Scientist: The target is an SRPBCC domain-containing protein: MKTAVLALLLAAGIPAHATCAGQPDDKAKVLQIELSIPAPVHEVWQAFTTEQGLTTWLAPSVSVDLKPGGDWLVKFPGSTGGGTIVSFVPEKEIVINALAPDRFPNVRVARTRAVFTFTPAGGSTLVRLTQTGWQSGAEWDAAYEYLAGGNAQLLAMLHHRFVAGPTDWQKAMAIAPKPVSKGEKQ

The starting minibinder is: MRSPWISRKIKGQELDGNILYLFNGDKVLEVELTEESAEKFKSNKEILKVKEVPLFKDRPPTNIIMLAYKTESGIIKILPLPFTKIIIDDED

Predicted structure:
């Protein structure tokens, strides 16, 4: 099973808020992705912020403790994705101090700040990711491009959950081919 | 490992009637959209201005492709497009 969400959100520890003061303004790179999800905001929020919810679309093994400093984790064989929750406003926003995939070790150590917002629009919910903290350098540029694709896929998976229903992981895993190599995908 | 979800990088697109053609140099996907999807694609002024569009394809049974595109303001948006038939899929 190939997991596009590996890249998404990995965080531990508390952000160094003082070191973030005075960030460069007009040259700072920002990743913004949005998708309207065909479900009411309370359902989309539950799908995003509970273990039961996340296992219906994101991964079969997750850990969520919805509080400041709590886990928002996706567990893979040999690796952990996701991050640490910084703050949230129920049904409106969750801020995650995110780790990059293991293939971007300096990005993973430094972390990025991922803000997901949830905006009701009729019977649908606009979900927008705004991710900041991107630095200069080849590894950072590669991570940005990788996460742009991976986080768009994450939102598309959330959309699919509400179009097609909860993922049947037994069925999905039964049809998945055997792993070719660990950590191979770019 | 194989994900139930596949994505591809797309660098060009054309719509002829309800037939959407997607390219990354060579043609990588040719799909017949529903009439509503074709109209949604045509009316999206932002996607028509974009040179690169990552492709996301839902696995059965939903028959929806997801086109991610970067707008002039820098936001990546995703357009879900139900389809009736895949004509060419270079993935398989």
């Amino acid at each position: 099973m190939k997991t596009a969400v590996l890249a998404l959100l990995l965080a531990a520890g508390i952000p160094a808020h003082a070191t973030c003061a005075g960030q460069p303004d007009d040259k700072a790179k920002v990743l913004q992705i949005e998708l309207s999800i065909p479900a009411p905001v309370h359902e989309v929020w539950q799908a995003f912020t509970t273990e039961q919810g996340l296992t219906t679309w994101l991964a079969p093994s997750v850990s969520v403790d919805l509080k400041p400093g709590g886990d928002w984790l996706v567990k893979f064989p040999g690796s952990t994705g996701g991050g640490t929750i910084v703050s949230f406003v129920p049904e409106k926003e969750i801020v995650i101090n995110a780790l990059a995939p293991d293939r971007f070790p300096n990005v993973r150590v430094a972390r990025t700040r991922a803000v997901f917002t949830f905006t009701p629009a009729g019977g649908s919910t606009l979900v927008r990711l705004t991710q900041t903290g991107w630095q200069s350098g080849a590894e950072w540029d590669a991570a940005y491009e990788y996460l742009a694709g991976g986080n768009a896929q994450l939102l598309a998976m959330l959309h699919h959950r509400f179009v097609a229903g909860p993922t049947d992981w037994q069925k999905a895993m039964a049809i998945a081919p055997k792993p070719v190599s660990k950590g191979e995908k770019q | 490992m194989r994900s139930p979800w596949i994505s591809r990088k797309i660098k060009g697109q054309e719509l002829d009637g309800n037939i959407l053609y997607l390219f990354n140099g060579d043609k990588v996907l040719e799909v017949e959209l529903t009439e509503e999807s074709a109209e949604k694609f045509k009316s999206n002024k932002e996607i028509l201005k974009v040179k690169e569009v990552p492709l996301f394809k839902d696995r059965p049974p939903t028959n929806i492709i997801m086109l991610a595109y970067k707008t002039e303001s820098g936001i990546i948006k995703i357009l879900p497009l139900p389809f009736t038939k895949i004509i060419i899929d270079d993935e398989d």

Colleague: Every structure and outcome here is computed, and none is measured.

Scientist: In the binder, Phe56 rests on target Ala152 and Gln153, and Met66 on Ala156 and His159. Would p.Phe56Gln + p.Met66Gln be preferred over the starting design?

Colleague: No, neither is predicted to bind better, so the start remains our template, the best design so far. Gln56 and Gln66 hydrogen-bond to the target backbone at Gly149 and Ala156, respectively, perhaps offsetting lost packing against Ala152 and His159.

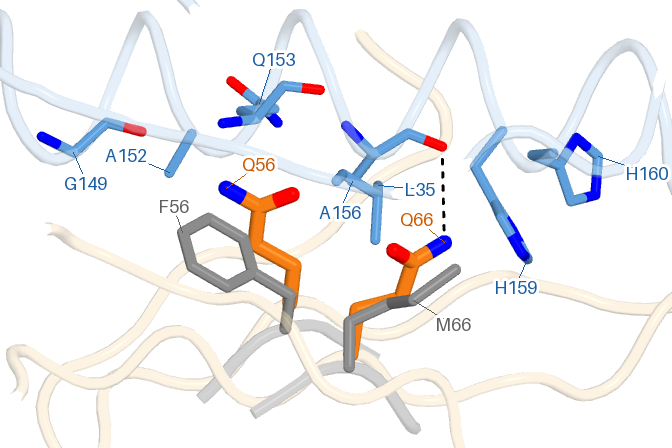
The substitutions p.Phe56Gln + p.Met66Gln, with old side chains gray, new ones orange, and target residues including Gly149, Gln153 and Ala156 blue. The close-ups each come from a single predicted structure, whose polar contacts are dashed; a bond that most other predictions lack is treated as absent in the text.

Scientist: Does p.Arg2Met + p.Phe56His favor or disfavor binding? Besides that same phenylalanine, it replaces binder Arg2, which grazes target Lys2, Ala176 and Pro177.

Colleague: It is predicted to do neither. The binder shifts, and its Met2 meets target Thr3 and Ala4, while His56 finds no lasting partner and Asp58 loses target His160. Gains and losses may cancel.

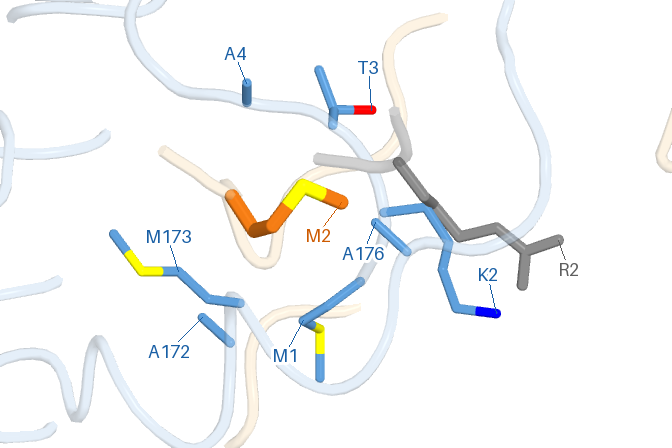
The p.Arg2Met site near target Thr3 and Ala4, with the old binder superimposed on the new pose.

Scientist: Binder Ile75 lies against target Gln32 and Glu34, and binder Lys77 forms a salt bridge with Glu34. Does p.Ile75Val + p.Lys77Arg raise, lower or preserve binding?

Colleague: It preserves predicted binding. Despite a shifted pose, valine keeps the packing and arginine the salt bridge, although it approaches the like-charged target Arg128. These conservative substitutions seem to retain the useful chemistry.

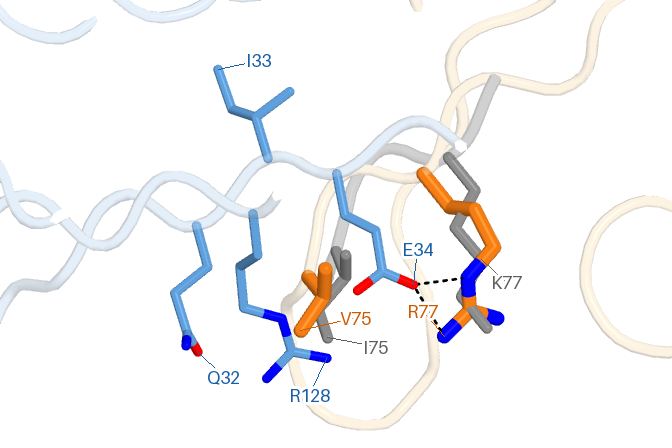
The substitutions p.Ile75Val + p.Lys77Arg beside target Gln32, Glu34 and Arg128.

Scientist: Does p.Ile75Pro + p.Ile78Lys make the binder stickier? It changes Ile75 again, along with Ile78, which sits against target Leu35 and Ala152.

Colleague: No, it is predicted to be far less sticky. No reliable pose emerges, so there are no contacts to interpret. Proline could distort the binder strand that pairs with the target, and lysine would bring charge to a nonpolar patch, but their effects cannot be separated.

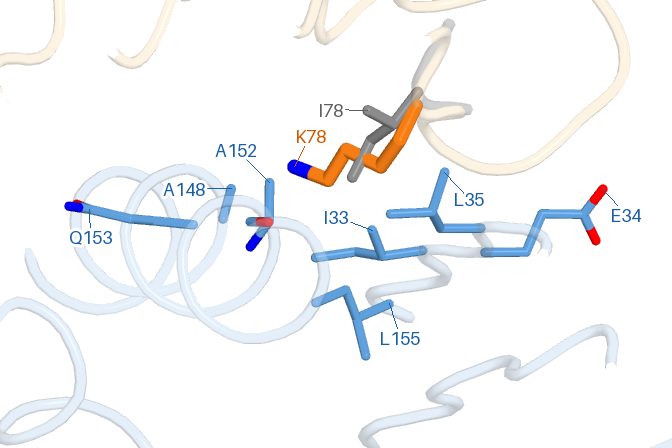
The p.Ile78Lys site near target Leu35 and Ala152, with the candidate placed on the earlier design's pose.

Scientist: Binder Pro60, in a loop, has no stable target contact, while Met66 touches target Ala156 and His159. Is p.Pro60Glu + p.Met66His an upgrade or a downgrade?

Colleague: A predicted upgrade, and this candidate becomes the template. Glu60 forms a salt bridge with target Lys171 and leans on Ile175. His66 stays against target Ala156 and hydrogen-bonds to His159. The pose shifts, separating binder Ile64 from target Val163. The new polar pairings plausibly outweigh that loss, though neither substitution can take sole credit.

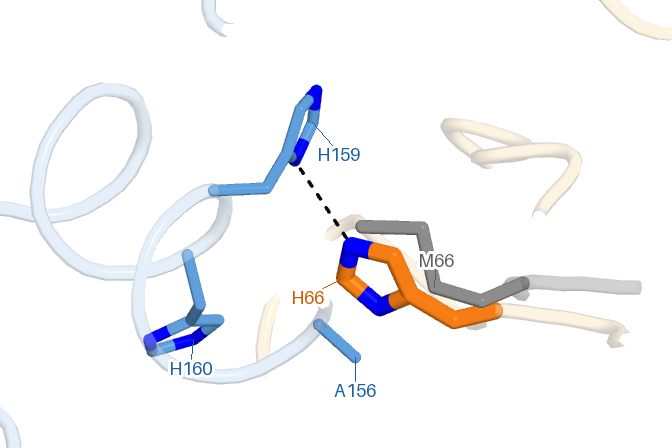
The p.Met66His site beside target Ala156, His159 and His160.

Scientist: Binder Arg2 now rests on target Pro177, and Ile78 still meets Leu35 and Ala152. Would p.Arg2Val + p.Ile78His be preferred over the template?

Colleague: No, the template is predicted to bind better. Val2 touches target Ala176, Pro177 and Pro179. His78 keeps isoleucine's partners, adds target Ala156 and hydrogen-bonds to the Ala152 backbone. As the binder moves, its Ile64 regains target Val163, but its Phe56 loses Ala156. Placing a polar ring in a nonpolar patch may cost more than the hydrogen bond repays, although Val2 could also be responsible.

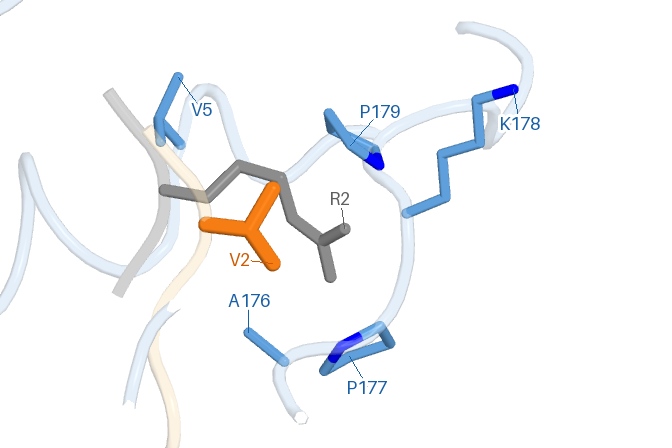
The p.Arg2Val site beside target Ala176, Pro177 and Pro179.

Scientist: Binder Trp5 lies against target Met157 and His160, and binder Lys77 against Glu34. Does p.Trp5Arg + p.Lys77Phe favor or disfavor binding?

Colleague: It strongly disfavors predicted binding. The binder adopts a different pose, where Arg5 has no lasting contact and Phe77 only brushes target Glu34. Losing the broad tryptophan ring against the helix, the positive charge beside the glutamate, or both could explain this.

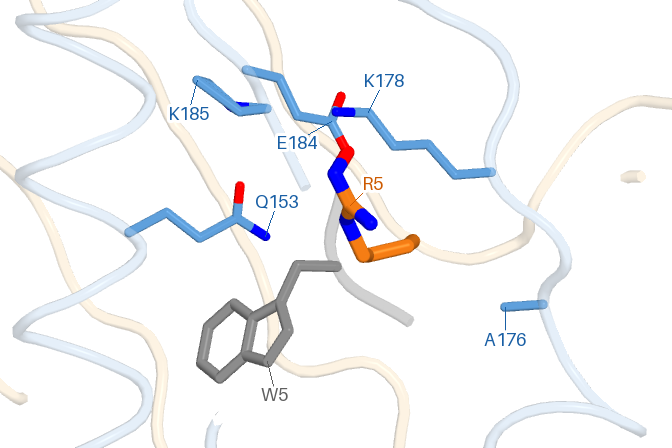
The p.Trp5Arg site with target Gln153, Ala176 and Lys178, the old binder overlaid on the new pose.

Scientist: The binder's terminal Asp92 makes no steady contact with the target. Does p.Asp92His raise, lower or preserve binding?

Colleague: It preserves it in the predictions. Histidine finds no partner either, so this position probably contributes little.

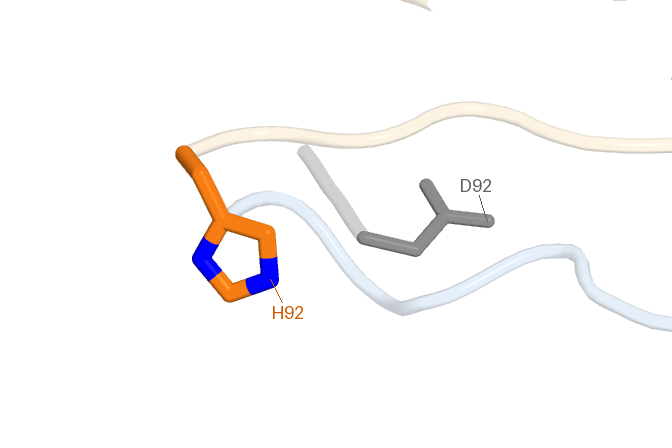
The p.Asp92His site, with the old binder overlaid on the new pose and no target residue close enough to draw.

Scientist: Binder Pro54 shares a strand with Phe56 and has no consistent target contact. Does p.Pro54Ile make the binder stickier?

Colleague: Yes, it is predicted to be stickier, and it becomes the template. Ile54 reaches target Gln153 and Ala156. The pose shifts, and binder Trp5 and Ser7 hydrogen-bond to Gln153, while binder Pro4, Trp5 and Phe56 lose target Trp169, His160 and Ala152, respectively. Isoleucine may help both by adding nonpolar surface against the helix and by suiting a strand better than proline.

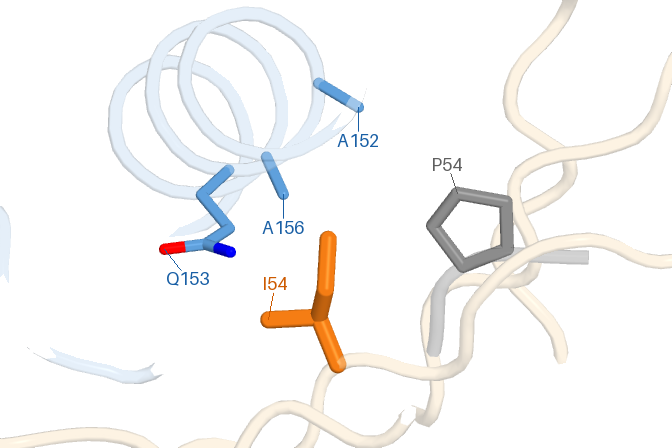
The p.Pro54Ile site by target Ala152, Gln153 and Ala156, with the old binder superimposed on the new pose.

Scientist: Binder Leu29, on another strand, has no regular partner on the target. Is p.Leu29Ile an upgrade or a downgrade?

Colleague: Neither, a predicted sideways move. Ile29 also stays out of the interface, which likely explains it, though the pose shifts and binder Ser7 loses its packing against target Gln153.

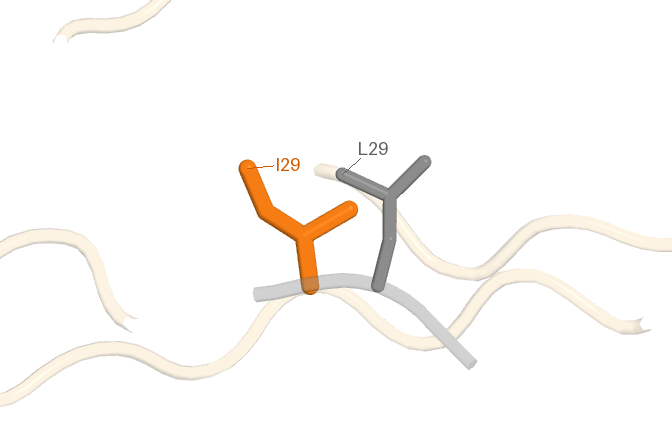
The p.Leu29Ile site, with no target residue near enough to show.

Scientist: Binder Ile76 pairs its backbone with target Gln32 and Glu34 and touches Ile33, while binder Lys77 makes a salt bridge to Glu34. Would p.Ile76Asn + p.Lys77His be preferred over the template?

Colleague: No, the template is expected to bind better. Asn76 keeps those contacts and adds a hydrogen bond to the Gln32 backbone, but His77 touches Glu34 without a salt bridge. Contacts also shift elsewhere: binder Asp58 gains a salt bridge with target Lys171, for example, and binder Ile75 loses Glu34. The cost may come from the missing charge at 77 or from asparagine being more polar and less suited to a strand.

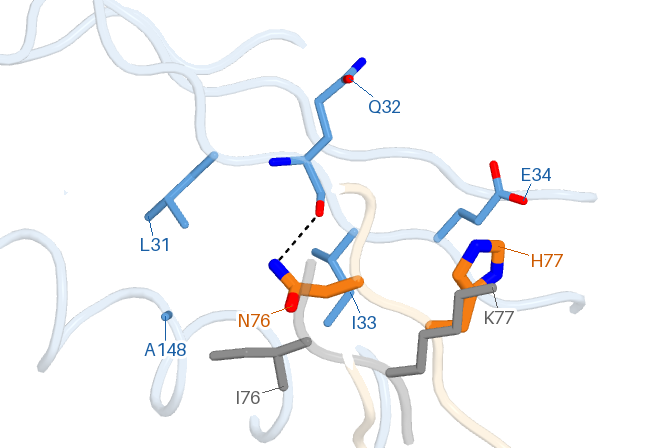
The substitutions p.Ile76Asn + p.Lys77His alongside target Gln32, Ile33 and Glu34.

Scientist: Binder Phe23 is a strand residue without a lasting target contact. Does p.Phe23Tyr favor or disfavor binding?

Colleague: Neither, according to the predictions. Tyr23 does not engage the target either. In the shifted pose, binder Trp5 and Ser7 give up their hydrogen bonds to target Gln153 while binder Pro4 and Trp5 gain packing, apparently an even trade.

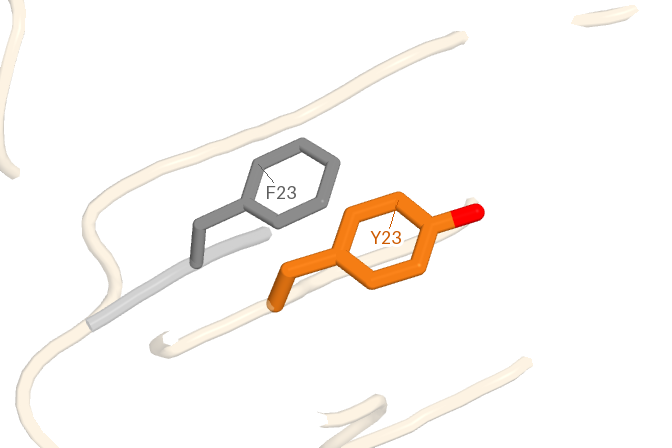
The p.Phe23Tyr site, with no target residue within drawing distance.

Scientist: Binder Lys9 skims target Glu145, and binder Asn18, in a loop, has no settled contact. Does p.Lys9Asp + p.Asn18Arg raise, lower or preserve binding?

Colleague: Computed binding is preserved. Neither new residue holds on to the target, and the binder again exchanges its hydrogen bonds to target Gln153 for packing. Charge at these positions seems to matter little.

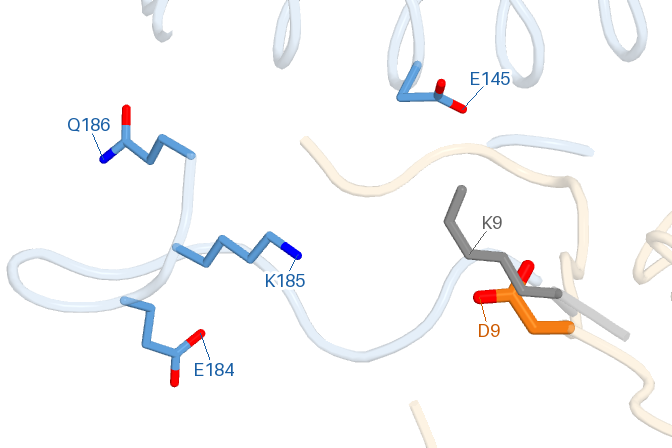
The p.Lys9Asp site with target Glu145, Glu184, Lys185 and Gln186.

Scientist: Does p.Leu29Ile + p.Asp58Pro make the binder stickier? Its Leu29 is outside the interface, and its Asp58 now only grazes target His160.

Colleague: Yes, stickier in the predictions, and both substitutions enter the template. Pro58 settles against target His160, while Ile29 still has no partner. The shifted binder restores Trp5 against His160 and Phe56 against Ala152 and Gln153, losing the Gln153 hydrogen bonds and a contact with target Met173. Since p.Leu29Ile alone makes little difference, proline probably drives the gain, perhaps by fitting its ring against the histidine.

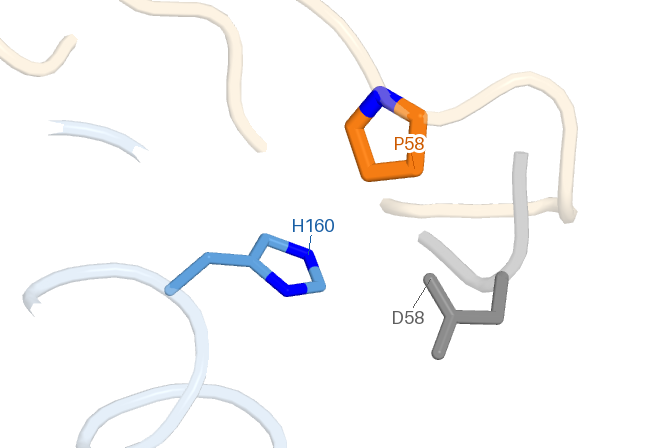
The p.Asp58Pro site beside target His160, with the old binder laid over the new pose.

Scientist: Binder His66 touches target Ala156 and His159, hydrogen-bonding to the latter. Is p.His66Phe an upgrade or a downgrade?

Colleague: Neither, as predicted binding is about the same, so His66 stays. Phe66 lacks the hydrogen bond but extends its packing to target His160. Binder Met1 regains target Met173, and binder Ile64 loses Val163. Packing can apparently stand in for the hydrogen bond.

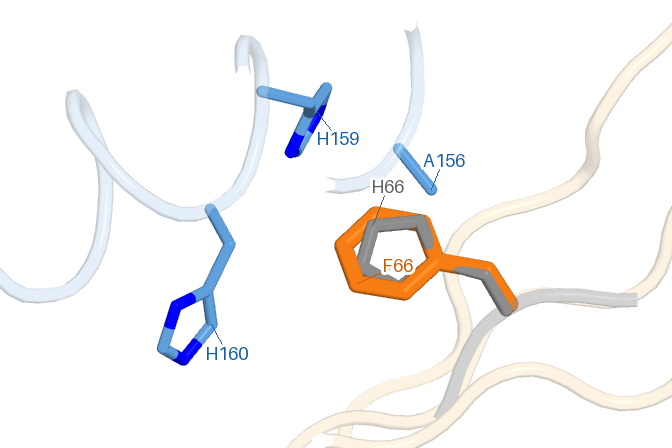
The p.His66Phe site against target Ala156, His159 and His160.

Scientist: Which candidate is best overall?

Colleague: The one carrying p.Leu29Ile + p.Pro54Ile + p.Asp58Pro + p.Pro60Glu + p.Met66His. It is predicted to bind far better than the start, with a confidently modelled interface. Its sequence is: MRSPWISRKIKGQELDGNILYLFNGDKVIEVELTEESAEKFKSNKEILKVKEVILFKPREPTNIIHLAYKTESGIIKILPLPFTKIIIDDED

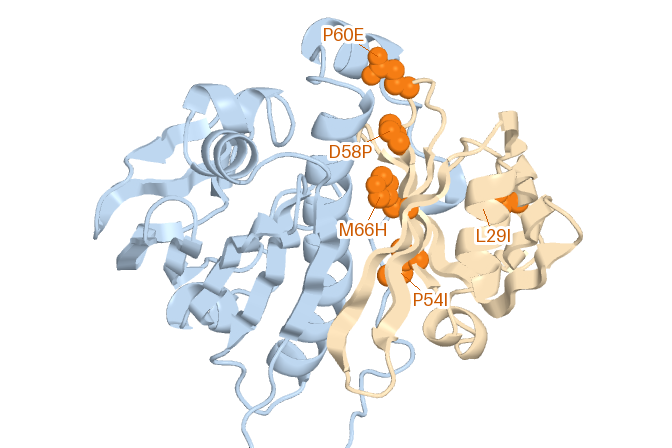
The whole final complex, with the target pale blue, the binder pale orange and side chains that differ from the start as orange spheres.

Scientist: What does this target want from a binder?

Colleague: The predictions favor a binder strand paired through residue 76 with the backbone of target Gln32 and Glu34. That strand suits branched nonpolar side chains at 75, 76 and 78, lysine or arginine at 77 beside target Glu34, and Pro80 against target Leu35 and His159.

They also favor covering the target helix from Ala152 to Val163 with mostly nonpolar side chains: binder Trp5, Phe56, Pro58 and Ile64, with histidine or phenylalanine at 66. Positions 56 and 66 tolerate some polarity. Isoleucine is preferred to proline at 54, although its direct contacts do not persist in the final model. Glu60, favored together with His66, keeps its contact with target Ile175 but not its salt bridge.

The predictions argue against proline at binder position 75, polar side chains at 76 or 78, and removing Trp5 or the positive charge at 77, though each warning rests on paired substitutions. Extra hydrogen bonds alone are no assurance of better predicted binding.